Redesigning a minibinder against an alpha-type protein kinase domain-containing protein

The target is an alpha-type protein kinase domain-containing protein from Sclerodermatineae.

Target sequence, possibly a single domain of the protein: MFLTRRPYIDDHPTEPGPPFTRYSLKDESSMLYREANVLYWAKALLKMTYDFVDCAIQGAEASPPFNIPRLRFVDAGLLLTYSSAAVAPPEGSKRPAKPSGMVCTMFLAEEFIPTTSDADFVKYIHNGDAVPCDLINARAEEIALFLAFTQHVQYTRTGGQVYISDYQGSELLLTDPQILTHP

Starting minibinder sequence: RRRRRRRRRRKMLKFYTRLFKGVILSGDDEAAEALLRVFKRLLKELEEDDDDDDSAEAKELARKEISKVKKVIRILEMFLFFDPNFNFRISR

All structures and effects on binding described here were predicted by evaluating computer models of the complex, and none was measured.

Variant 1. I24T left predicted binding about the same. In the binder's first helix, I24 had rested against the target's H152, and threonine did likewise. Both side chains branch close to the backbone, so this contact apparently tolerated a smaller, more polar residue without profiting from it. The starting design remained the running best.

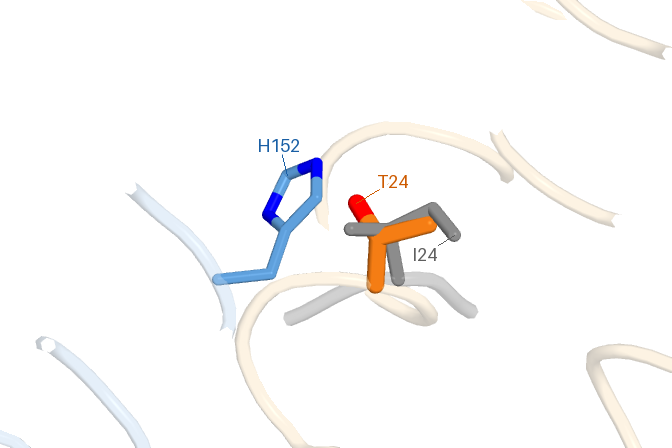
I24T beside the target's H152, with the old side chain in gray, the new one in orange and the target in blue. Throughout, dashed lines are the polar contacts of just the one model drawn; the text goes by what most predictions agree on, which may be fewer bonds.

Variant 2. With R74V/F81V, predicted binding was weaker, and the pair was dropped. Both positions lie in the binder's third helix, where R74 had lain against the target's F66 and L145, and F81 had covered the target loop formed by S63, P64, P65 and F66. The variant could not be placed reliably on the target, so its contacts were unknown. Valine is probably too short to replace either an arginine stalk or an aromatic ring, but the two effects could not be separated.

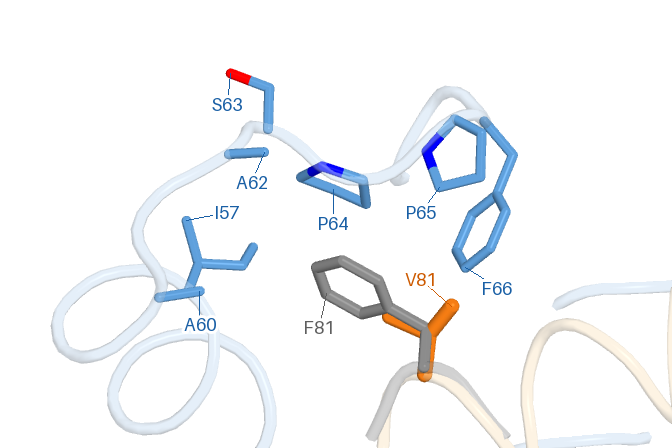
F81V with the target's I57, A60 and loop residues A62 to F66.

Variant 3. R63E/F79L made no appreciable difference to predicted binding. In the third helix, R63 had formed a salt bridge with the target's D134, whereas glutamate found no lasting partner. F79 had only grazed the target's F149, and leucine settled against the target's H152. The binder's F20 also gained contact with the target's A130. Either the salt bridge mattered little or the new packing offset its loss. Neither swap was kept.

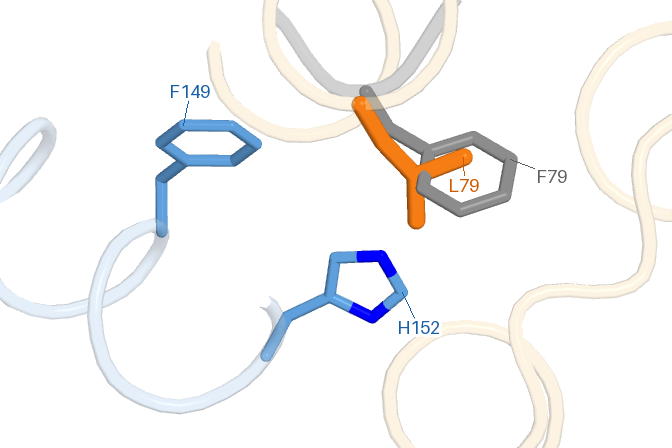
F79L near the target's F149 and H152.

Variant 4. I24K made predicted binding much stronger. Where isoleucine had simply leaned on the target's H152, lysine hydrogen-bonded to the target's Q151 and to the backbone of D129 and A130, while its own backbone bonded to H152. Its binder neighbors joined in: F20 met the target's A130, K21 bonded to the backbone of the target's G128, and L25 packed against the target's Q151. Lysine carries a hydrogen-bond donor on a long, flexible chain, which probably let it reach loop carbonyls that were too distant for threonine. This variant became the running best.

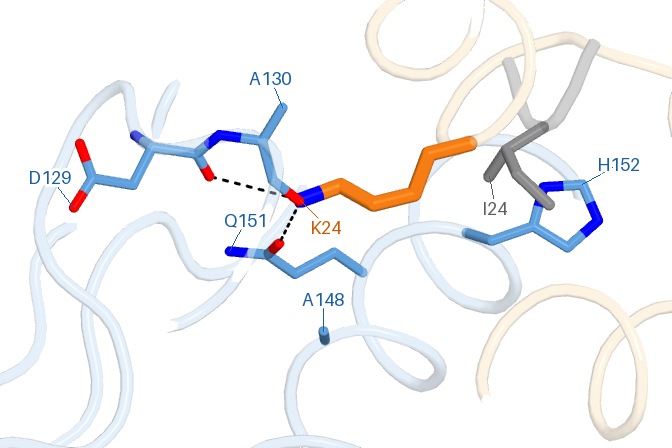
I24K among the target's D129, A130, A148, Q151 and H152.

Variant 5. Predicted binding was much weaker with L25Q, which was discarded. L25, in the first helix, had nestled against the target's Q151, Y155 and Y163, with a backbone hydrogen bond to H152. Glutamine retained only the contact with Y155, and the binder's neighboring S26 lost its own hold on that tyrosine. Tyrosine rings offer broad nonpolar faces, which likely suited leucine better than an amide that had to shed water without gaining a hydrogen bond.

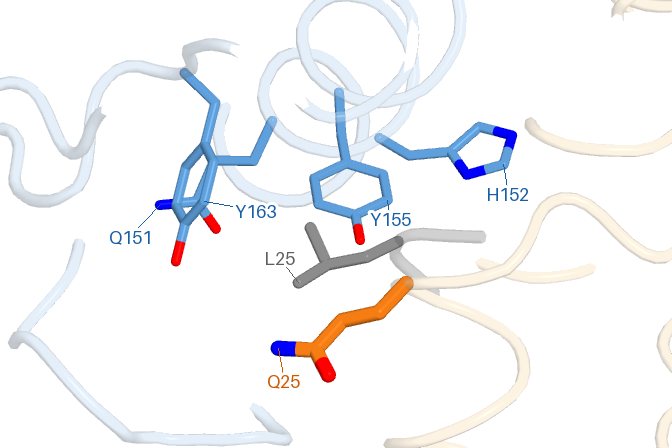
L25Q with the target's Q151, H152, Y155 and Y163.

Variant 6. F81E gave much weaker predicted binding and was not retained. The phenylalanine had spread across the target's loop from S63 to F66, and with glutamate there was no trustworthy model of the complex from which to read contacts. Prolines and a phenylalanine offer a carboxylate no countercharge, so the swap plausibly removed good packing and added a cost for burying a charge.

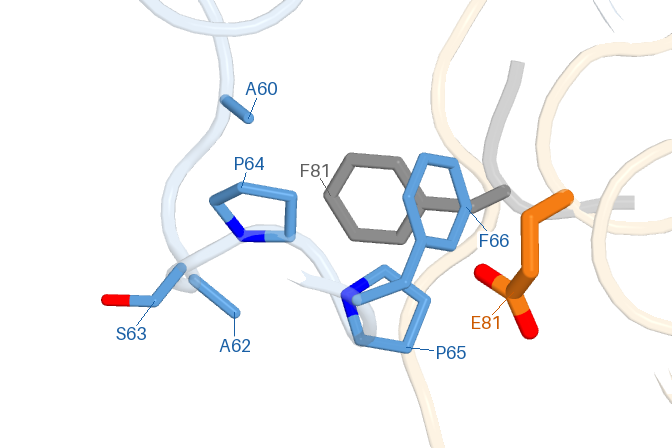
F81E at the target's A60 and loop residues A62 to F66.

Variant 7. F79S led to weaker predicted binding, leaving the running best unchanged. F79 had by now come to rest on the target's H152, and serine still touched it. Nearby, the backbone hydrogen bond to H152 passed from the binder's L25 to S26, and S26 lost contact with the target's Y155. These shifts did not clearly explain the result. Serine offers little nonpolar surface and favors helices less, and either property may have contributed.

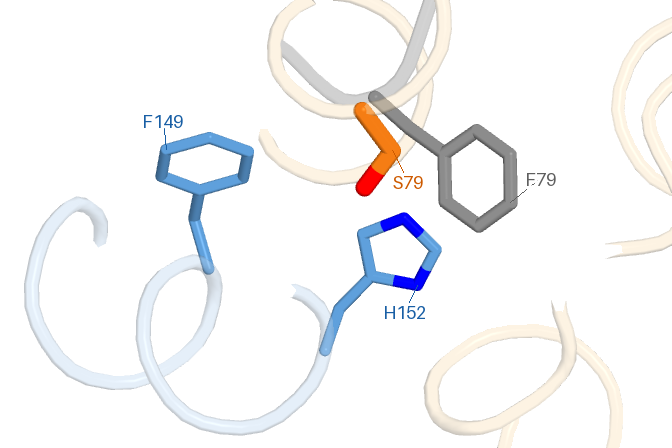
F79S beside the target's F149 and H152.

Variant 8. For L25Q/M78L/F86Y, predicted binding was much weaker, and all three swaps were set aside. Q25 again touched only the target's Y155. M78, in the third helix, had fitted among the target's F66, L145, F146 and F149, and leucine lost L145 from that group. In the fourth helix, F86 had brushed the target's R157, while tyrosine made no persistent contact. The binder's K21 and S26 also let go of the target's G128 and Y155, respectively. L25Q had been very costly alone, so it was a likely contributor here.

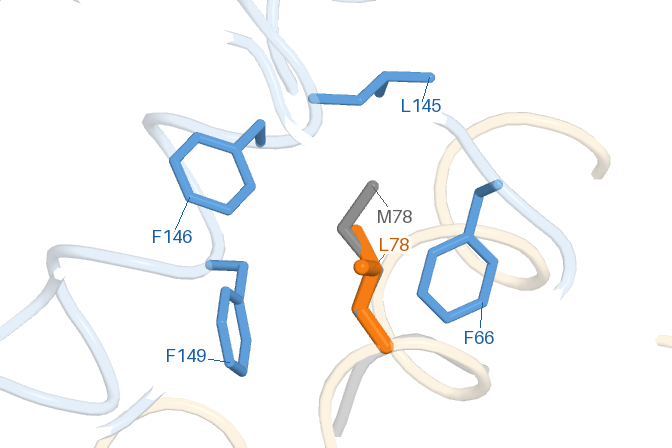
M78L among the target's F66, L145, F146 and F149.

Variant 9. M78L/F86Y produced weaker predicted binding and was also dropped. L78 reached only the target's F66 and F149, giving up L145 and F146, and Y86 again had no steady partner. In the binder's first helix, K24 gained packing on the target's Q151, but K21 lost its bond to the target's G128 and L25 lost the target's Q151 and H152. Unbranched, flexible methionine may fill the hydrophobic pocket better than leucine, although M78L was not tested alone. The loss was milder than in variant 8, consistent with a separate penalty from L25Q.

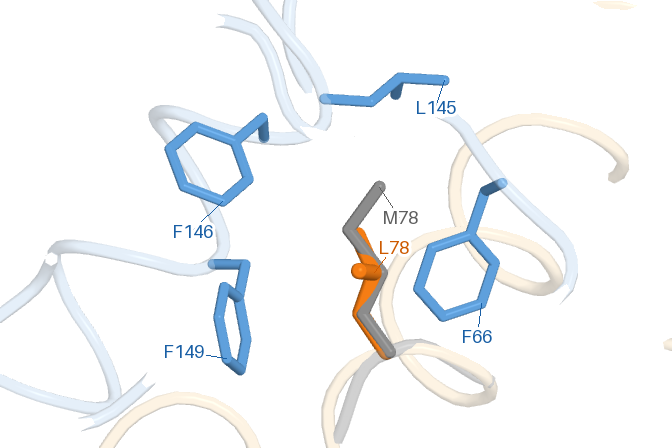
M78L in the pocket lined by the target's F66, L145, F146 and F149.

Variant 10. F81L resulted in much weaker predicted binding and was not carried forward. Leucine kept the target's P64 and F66 but missed S63 and P65. Across the interface, the binder's K24 took over packing on the target's Q151 from L25, and S26 took over the bond to the target's H152 while leaving Y155. Since leucine is also hydrophobic, the result suggested that size and shape mattered here. A flat aromatic ring can lie against proline rings in a way that a branched aliphatic chain cannot.

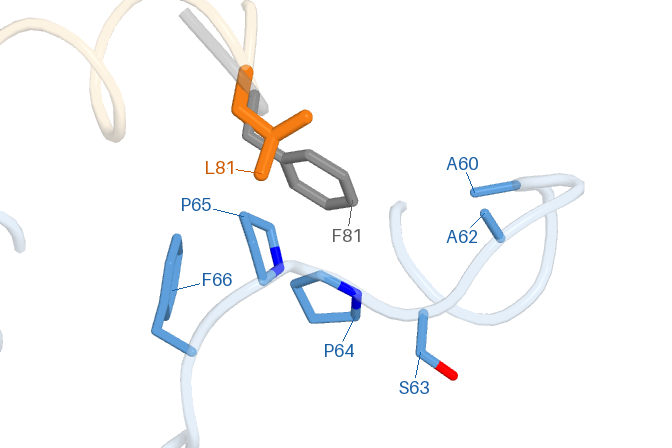
F81L against the target's loop from A62 to F66, with A60 nearby.

Variant 11. Predicted binding was much weaker with F81M, so the running best stood. Methionine reached the target's P64, P65 and F66, missing only S63, and the binder's F82 gained contact with P64. The binder's K24 again packed on the target's Q151, while L25 lost the target's Q151 and H152 and S26 lost Y155. Touching most of the same loop residues was evidently not enough, which strengthened the inference that the rigid ring itself was important.

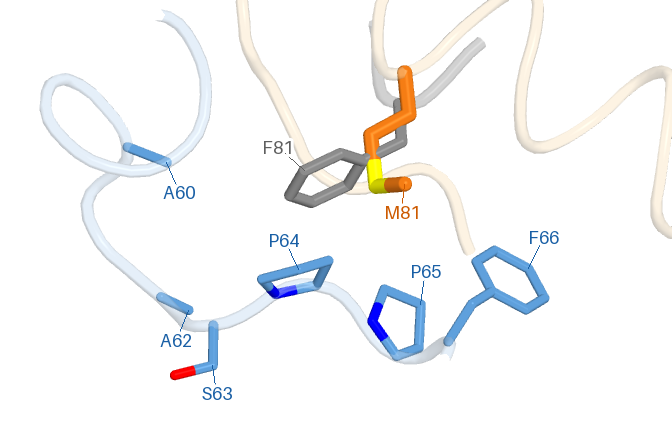
F81M with the target's A60 and loop residues A62 to F66.

Variant 12. F20Q made predicted binding much weaker and was discarded. In the first helix, F20 had packed on the target's A130 and V131. Glutamine lay along the target's G128, D129 and A130 instead, hydrogen-bonding to the G128 backbone. The binder's Y16 picked up the target's V131, and F81 gained the target's I57 and A60. However, the binder's K21 lost its bond to G128, and K24 lost its bonds to the target's A130 and Q151. The new contacts apparently could not repay the loss of a nonpolar anchor and the disruption around K24.

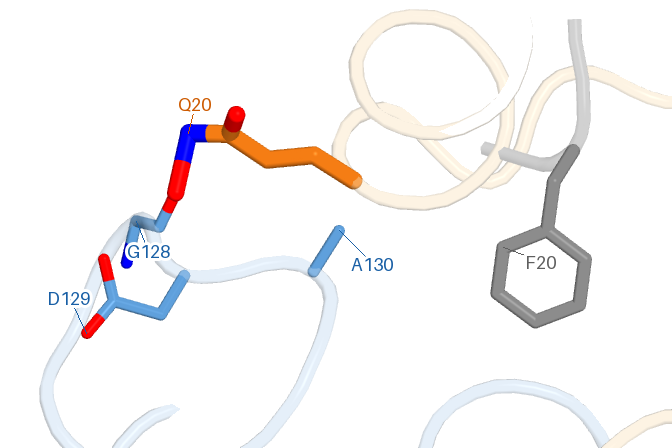
F20Q near the target's G128, D129 and A130, with the old binder superimposed on the new pose.

Variant 13. With R9Y/T17V/F86Y, predicted binding was stronger, and all three swaps entered the running best. Position 9, in the first helix, had no stable target contact before or after. Further along, T17 had skimmed the target's A130 and V131, and valine skimmed only V131. Y86 gave up the faint contact with the target's R157. The binder's K24 replaced L25 in packing on the target's Q151, S26 replaced L25 in bonding to the target's H152, and K21 lost its bond to the target's G128. The contacts did not explain the gain, and no single swap could be credited. Similar shifts had accompanied weaker predictions, so they were a poor guide to outcome.

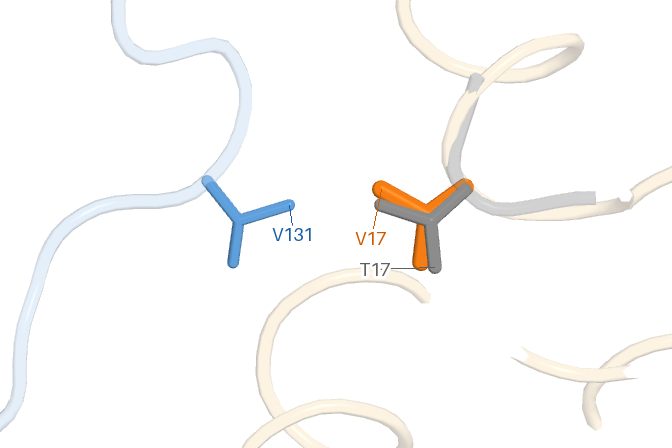
T17V next to the target's V131.

Variant 14. K21R/F81L gave much weaker predicted binding, and neither swap was adopted. In the first helix, K21 had rested on the target's A130, and arginine kept that contact while adding a hydrogen bond to the target's G128 backbone. L81 held only the target's P65 and F66, losing S63 and P64, and the binder's I90 gained the target's A60. Given variant 10, the missing ring was the likelier cause, and any benefit from arginine was hidden.

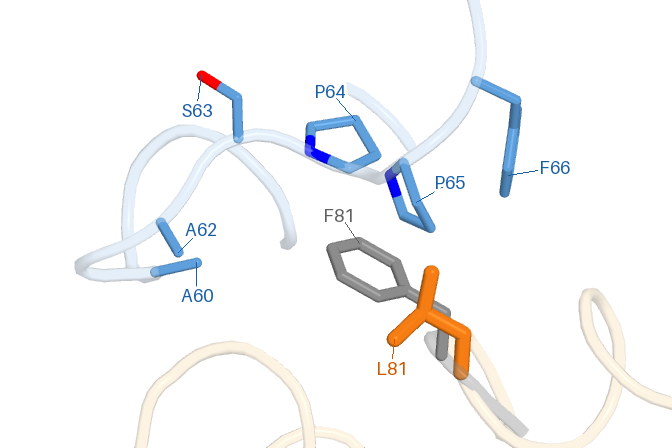
F81L beside the target's A60 and loop residues A62 to F66.

Variant 15. G27P/F79Y/F81M left predicted binding much weaker, and the running best was retained. G27, in the loop after the binder's first helix, had lightly touched the target's T156. F79 had packed on the target's F149 and H152, and F81 on the target's loop from S63 to F66. No dependable pose emerged for the variant. F81M had been very costly alone, so little could be concluded about stiffening the binder's loop with proline or adding a hydroxyl at position 79.

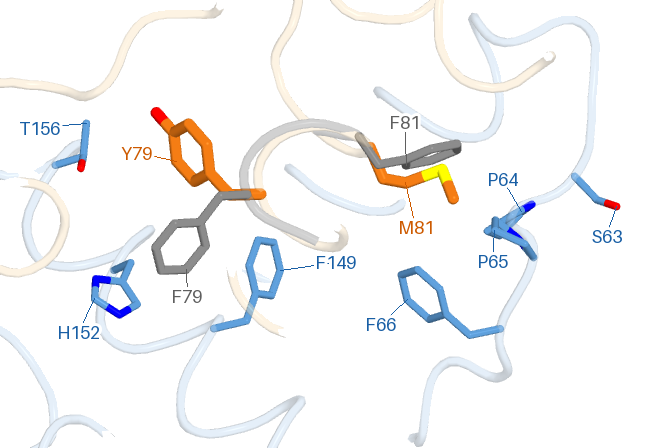
F81M and F79Y with the target's S63 to F66, F149, H152 and T156.

Variant 16. Predicted binding was stronger with K59R/F79I, which became the running best. Position 59, in the third helix, made no sustained target contact as either lysine or arginine. I79 packed on the target's F149 and H152, just as phenylalanine had. The binder's L25 regained the target's Q151, while K71 lost packing on the target's D134 but kept its salt bridge, and I75 lost the target's P132. A compact hydrophobic residue may suit position 79, in keeping with the tolerated leucine and the poorer serine. Still, the contacts gave no clear reason for the gain, and K59R may have contributed.

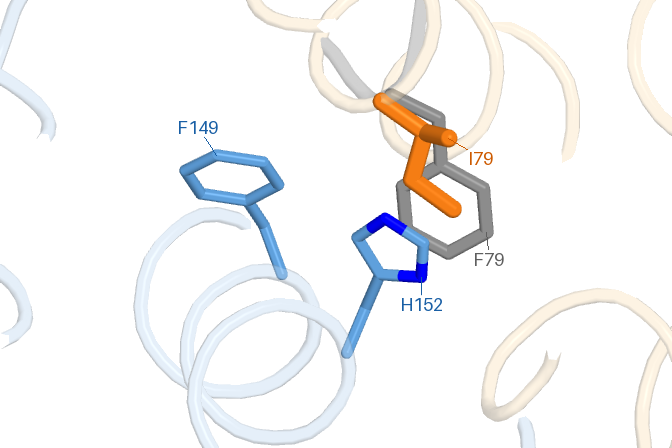
F79I against the target's F149 and H152.

Variant 16 was the best design overall, carrying R9Y/T17V/I24K/K59R/F79I/F86Y. Its interface was modelled with confidence, and its predicted binding was much stronger than that of the starting design.

Final sequence: RRRRRRRRYRKMLKFYVRLFKGVKLSGDDEAAEALLRVFKRLLKELEEDDDDDDSAEARELARKEISKVKKVIRILEMILFFDPNYNFRISR

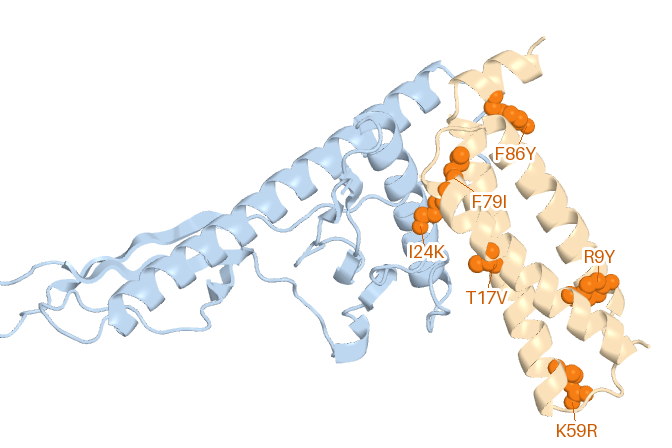
The final complex, with the target in pale blue, the binder in pale orange and the side chains that differ from the start as orange spheres.

For this target, the predictions favored a first helix with lysine at position 24, bonding to the target's A130 backbone and Q151. That was the only gain traced to a single swap. They favored hydrophobic residues around it, with F20 on the target's A130 and V131, and L25 on the target's Y155 and Y163. Glutamine was strongly disfavored at both positions.

In the third helix, the predictions favored phenylalanine at position 81 over the target's proline-rich loop, where even leucine and methionine fared badly. Less firmly, they favored methionine at 78, the long side chain of arginine at 74, and a nonpolar residue larger than serine at 79. The binder's F82 sat in the hydrophobic patch around the target's F52, I57, F66 and F149, and the binder's S67 and K71 engaged the target's D134, but these positions were never varied. Overall, the predictions favored keeping the nonpolar anchors and adding polar contacts where a side chain could reach a partner without displacing them, and they disfavored making those anchors polar or charged.